The target is the N-terminal MTTase domain of RimO, the ribosomal protein uS12 methylthiotransferase, from Trichormus variabilis. The site spans helices and neighbouring loops, mixing hydrophobic side chains with charged ones, mostly glutamates.

Target sequence: PTIAISHLGCEKNRIDTEHMLGLLVKAGYGVDTNEELADYVIVNTCSFIESAREESVKTLVELAEANKKIVITGCMAQHFQTQLLEELPEAVAVVGTGDYHKIVNVIERAEQ

The binder is a nanobody, starting from this sequence: QVQLQESGGGLVQAGGSLRLSCAASGSISRFFQLGWYRQAPGKLRELVAAIFSDGGTNYADSVKGRFTISRDNAKNTVYLQMNSLKAEDTAVYYCNAFSIRSRRELNYWGQGTQVTVSS

Modelled complex:
């Protein structure tokens, strides 16, 4: 399967997202620059800046409507965690900023 | 569908304190984020303080150590304790609630309360 990243968060979170992508590549997953073609989309979200927070939700909803497999990370994932899955059950997983090292396990479980 | 109403604003001397309240018409426990914003004449609205559903908080640099956001879920009320007030804190203060439940109406705003800090 292939993985794409949607970067909507701050630059601090970009580093963590790139680290997660590196772990997935090492585990044998492909990378796709085109979100429409990827099997999974990792969405790096923002909850700090009002407009970026809104854009994050819009992106998540659009991907869910397109039946994409979504992994939510970044500030919204960190602060909202299980509440986020209750409101967006279409998401495959929510990975907080302290849990990026678990991303391979998360995707492997979703594949089953 | 949720209405927010601010109170507690007014005129206060520099160095003084005010406590703003934001009463919600429904449960605030379901909101991902609650916060206070302010807008001074001729300026863009800016974040003052936010409180997240996990209890974490975030403050604008200009108010850190002076302002405290809190909430009382039983009373469906969000508070902003403002201490050591300065002239630059003069603004209309708005309460904000953020939720993705409807997926279309993400933000709920109060009408604002004026805070004026005199020298």

Numbering runs sequentially along each chain rather than following an antibody scheme. All structures and binding outcomes here are computational estimates, and none has been measured. Each candidate is built on, and compared with, the best design so far, called the template.

The first candidate makes F52Y in CDR2, where the phenylalanine rests against target H79 and F80. The change is predicted to be neutral, so F52 stays. Tyrosine touches the same two residues, and its hydroxyl apparently adds nothing useful.

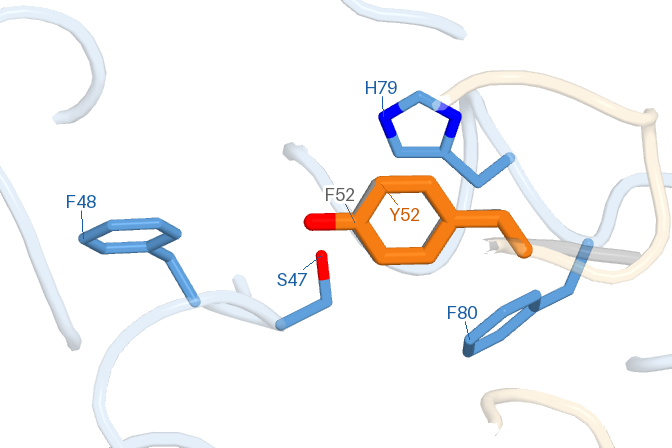
F52Y near target H79 and F80, with the old side chain gray, the new one orange and target residues blue. The close-ups each come from a single predicted structure, whose polar contacts are dashed; the discussion ignores those that don't recur across predictions.

Next, R30M in CDR1 is paired with F98L in CDR3. The R30 backbone hydrogen bonds to target Q83, while F98 lies against target R53 and V57. Predicted affinity falls sharply, and both changes are dropped. No reliable bound structure emerges, and this pair alone cannot show which change is responsible.

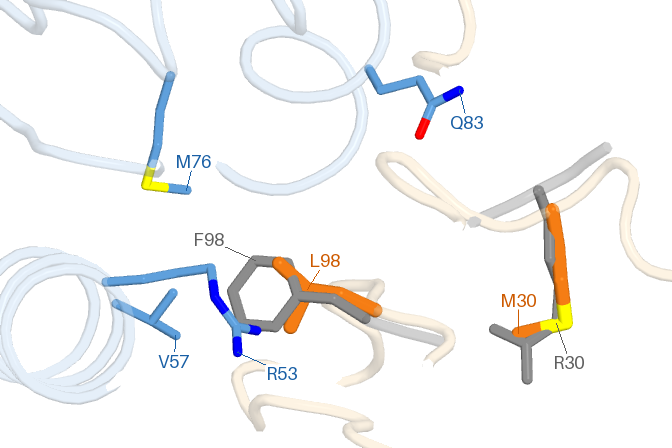
R30M and F98L with target R53, V57, M76 and Q83.

F32Y alters a CDR1 ring that contacts target F80, Q83, L84 and E87. This candidate ranks better and becomes the template. Tyrosine keeps only the F80 and Q83 contacts, but binder Q33 and F98 now reach target F80, and the binder's S102 backbone bonds to target E87, while a few other contacts disappear. The benefit may come from the loops settling differently around the more polar ring.

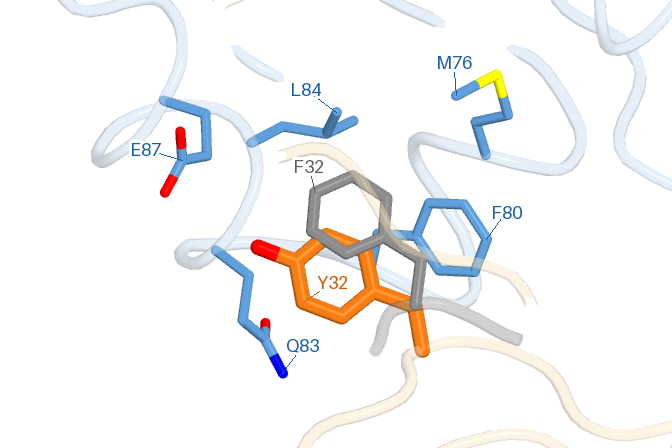
F32Y with target F80, Q83, L84 and E87.

Q33W and S53H come together. Binder Q33 hydrogen bonds to target R53 and the S47 backbone and touches F80, while binder S53 bonds to target Q83. The pair is predicted to be strongly deleterious and is discarded. The complex cannot be placed with confidence. A bulky indole in place of glutamine's polar network is a plausible cause, but the histidine could also contribute.

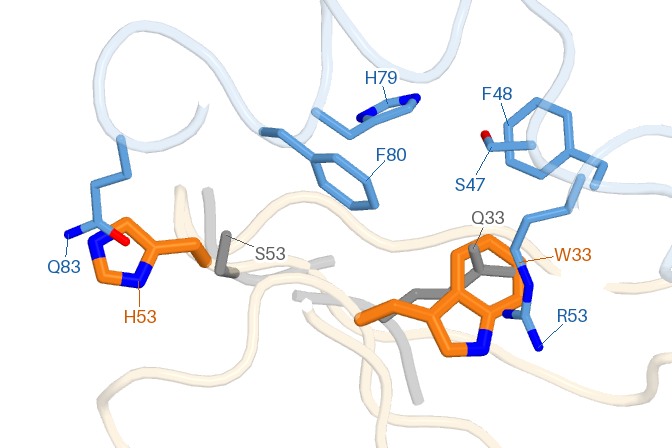
Q33W and S53H with target S47, R53, F80 and Q83.

F52W enlarges the CDR2 ring, which in this template meets target F48, H79 and F80. It ranks far worse, so phenylalanine remains. Tryptophan trades target F48 for S47, binder F98 loses target M76 and F80, and the binder's S102 backbone bond disappears. The indole probably needs enough extra room to disturb CDR3.

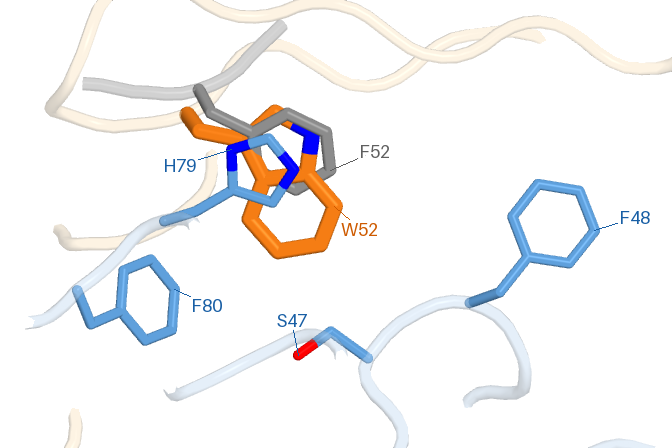
F52W with target S47, F48, H79 and F80.

E105A shortens a CDR3 glutamate that lies against target E54 and V57. Predicted affinity rises, and the change joins the template. Alanine keeps the V57 contact, binder N107 gains a hydrogen bond to target E54, and the binder's R103 backbone gains one to target E87. The likely reason is relief of repulsion between two neighbouring carboxylates.

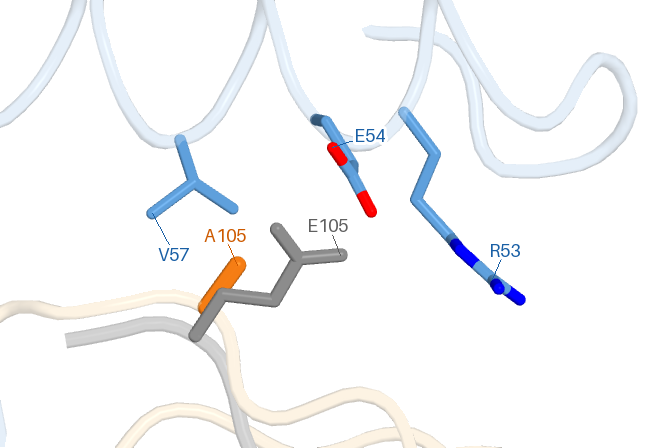
E105A with target R53, E54 and V57.

Nearby, N107D replaces an amide that hydrogen bonds to target R53 and E54. The ranking hardly moves, and N107 is kept. Aspartate forms a salt bridge with R53 but also brings negative charge close to E54, so attraction and repulsion may cancel.

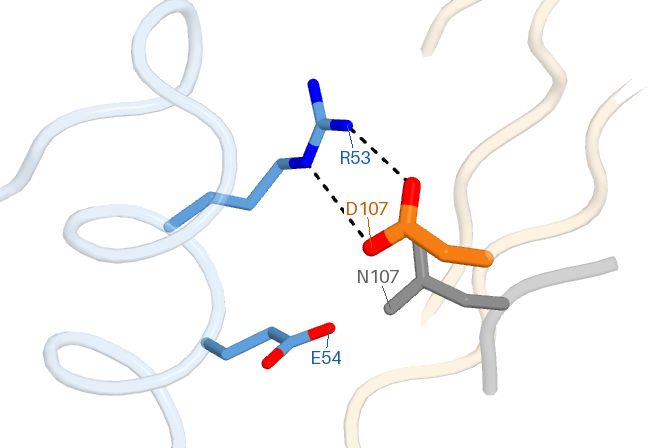
N107D with target R53 and E54.

F98Y adds a hydroxyl to the ring now contacting target R53, V57 and F80. It is predicted to impair binding and is not retained. Tyrosine touches R53 and M76 instead, and binder A105 also loses target V57. A hydroxyl seems to fit poorly in this largely nonpolar spot.

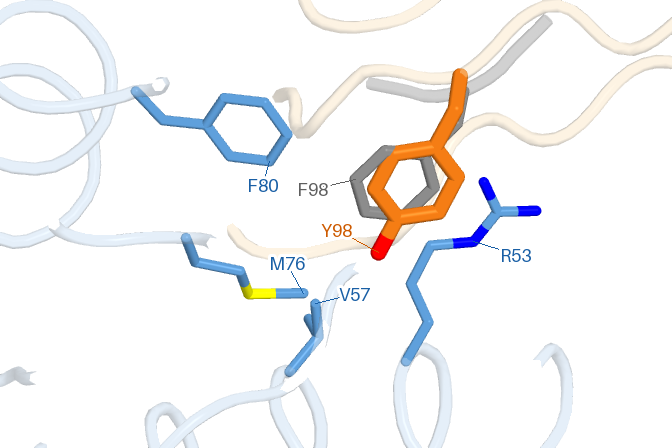
F98Y with target R53, V57, M76 and F80.

In CDR2, N58L changes a residue resting on target F48. Predicted affinity is essentially unchanged, and the template stands. Leucine meets the same ring and binder F52 gains target S47, but binder Y37 loses its bond to the target F48 backbone. Extra hydrophobicity here appears to bring no net gain.

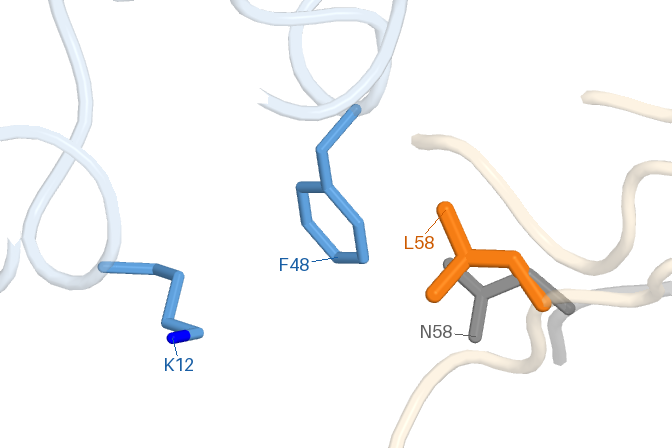
N58L with target K12 and F48.

Another candidate combines F31S in CDR1 with S102G in CDR3. F31 has no persistent target contact, and S102 bonds to target E87 through its backbone. The pair is predicted to be beneficial, and both enter the template. S31 touches and hydrogen bonds to target Q83, G102 preserves the backbone bond, and binder I100 gains target M76, F80 and L84. Meanwhile, binder Y32 loses target F80 and Q83, and binder Q33 loses its bond to target R53. Better burial of I100 may explain the gain, though neither change can be credited separately.

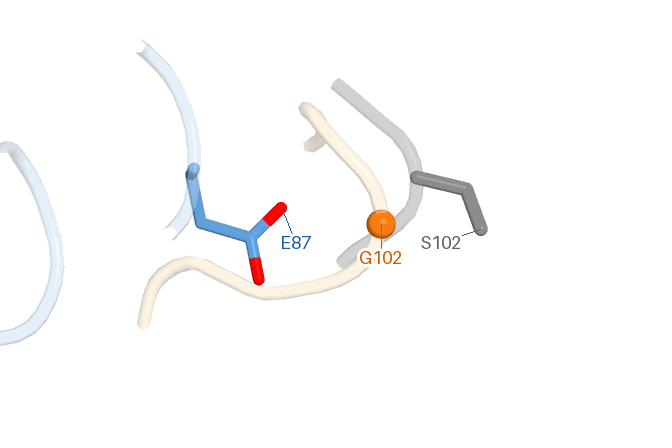
S102G with target E87.

S31K then replaces the serine that touches and bonds to target Q83. It ranks about level, so serine stays. Lysine bonds to Q83 through its backbone, suggesting that the serine hydroxyl is dispensable.

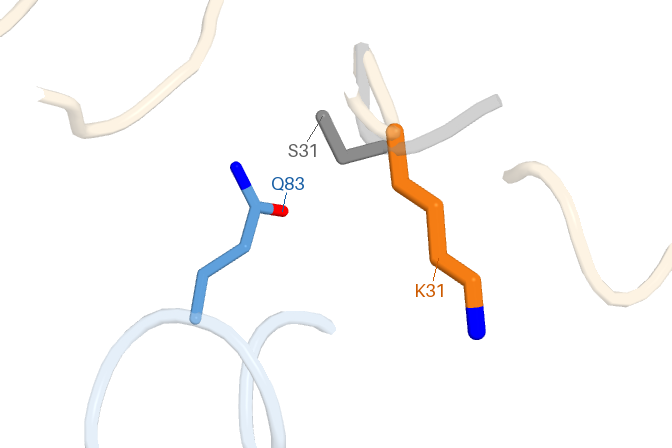
S31K with target Q83.

F98L is now made alone, removing the ring that sits against target R53, M76 and F80. Predicted affinity drops steeply, and F98 is retained. There is no dependable bound structure to inspect, but leucine probably cannot reproduce the ring's broad, flat contact. This change could therefore account for the earlier result with R30M, although that template was different.

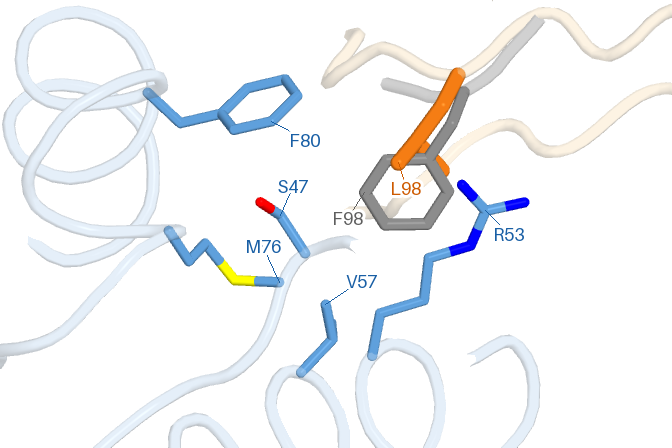
F98L laid onto the template's pose, with target R53, V57, M76 and F80.

N96G removes a CDR3 side chain that hydrogen bonds to target R53. The change is predicted to impair binding severely and is set aside. Glycine makes no lasting contact, and binder I100 loses target M76. Both the missing bond and added flexibility at the base of the loop may matter.

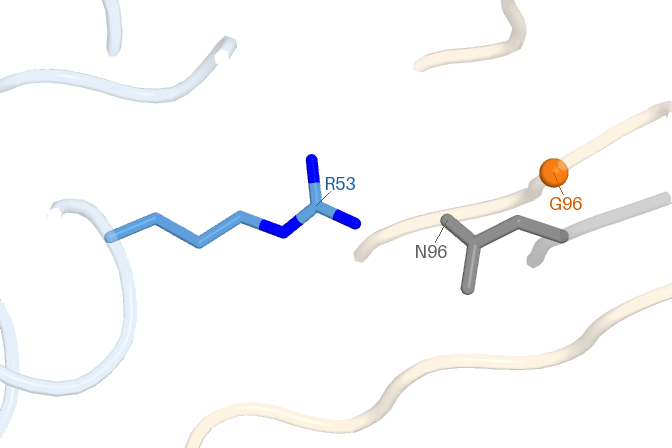
N96G with target R53.

F52L exchanges the ring, now touching target F48 and H79, for a branched aliphatic group. The predicted effect is neutral, leaving the template as it is. Leucine holds both contacts and binder Q33 gains target F48, so aromaticity seems unnecessary here.

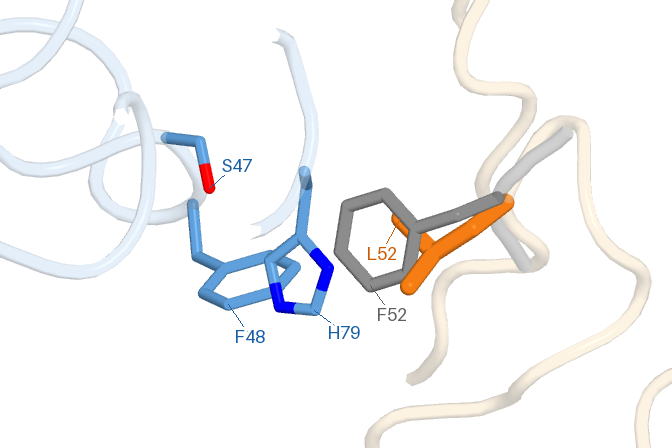
F52L with target S47, F48 and H79.

S31T adds a methyl group to the serine bonded to target Q83. Predicted affinity holds steady, and serine again stays. Threonine touches Q83 and bonds to it through the backbone, consistent with a tolerant position. Elsewhere, binder K64 approaches the like-charged target K12 without an evident net cost.

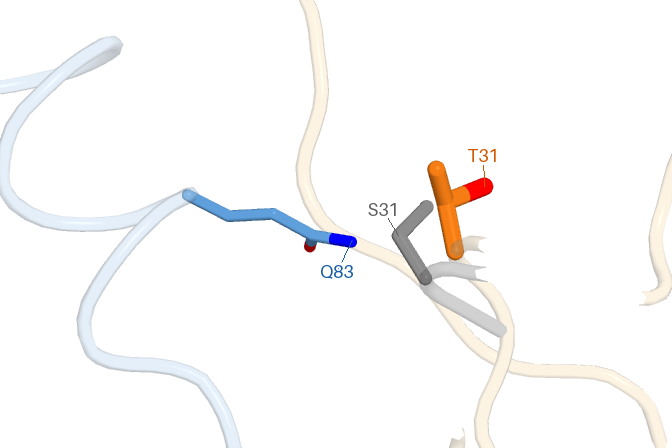
S31T with target Q83.

F52M puts a flexible side chain in place of the ring against target F48 and H79. It ranks about the same and is not adopted. Methionine preserves both contacts, suggesting that moderate hydrophobic bulk is enough.

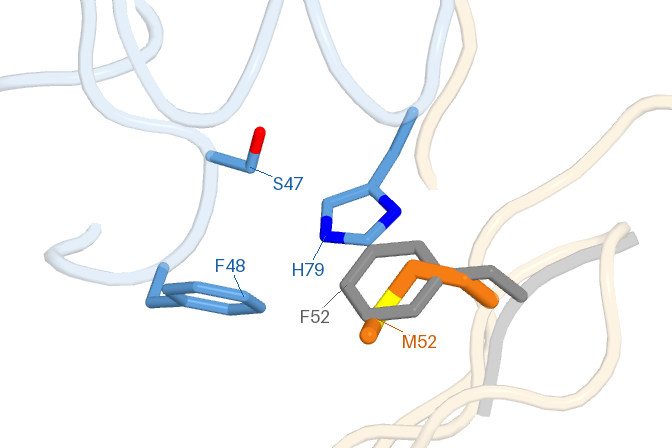
F52M with target S47, F48 and H79.

The best design carries F31S, F32Y, S102G and E105A. It ranks far better than the starting nanobody, and its interface is predicted with confidence.

Final sequence: QVQLQESGGGLVQAGGSLRLSCAASGSISRSYQLGWYRQAPGKLRELVAAIFSDGGTNYADSVKGRFTISRDNAKNTVYLQMNSLKAEDTAVYYCNAFSIRGRRALNYWGQGTQVTVSS

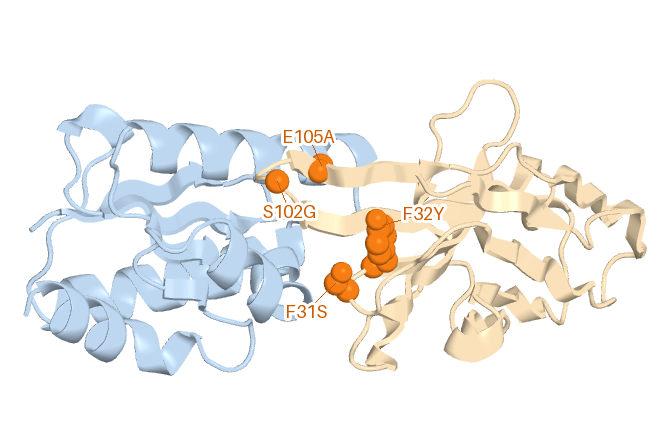
The final complex, with the target pale blue, the binder pale orange and side chains that differ from the start as orange spheres.

The predictions favor a binder that covers the target's hydrophobic patch of V57, M76, F80 and L84 with CDR3, using phenylalanine at 98 and isoleucine at 100, although the latter is never varied. Beside that patch, binder Y37, N96 and N107 hydrogen bond to target R53, and the N96 side chain appears especially important. Near target E54, a small uncharged residue at binder position 105 is preferred.

Around this centre, binder position 52 accepts phenylalanine, tyrosine, leucine or methionine, and position 31 reaches target Q83 with serine, threonine or lysine. Tyrosine at 32 is favored when introduced, though it ends without a direct contact. The backbone of binder G102 and R103 engages target E87, while binder R45 and R103 form salt bridges with target E50 and E90 respectively, whose contributions are untested.

The predictions argue against leucine or tyrosine at binder position 98, glycine at 96, tryptophan at 52, glutamate at 105, and the combination of Q33W with S53H.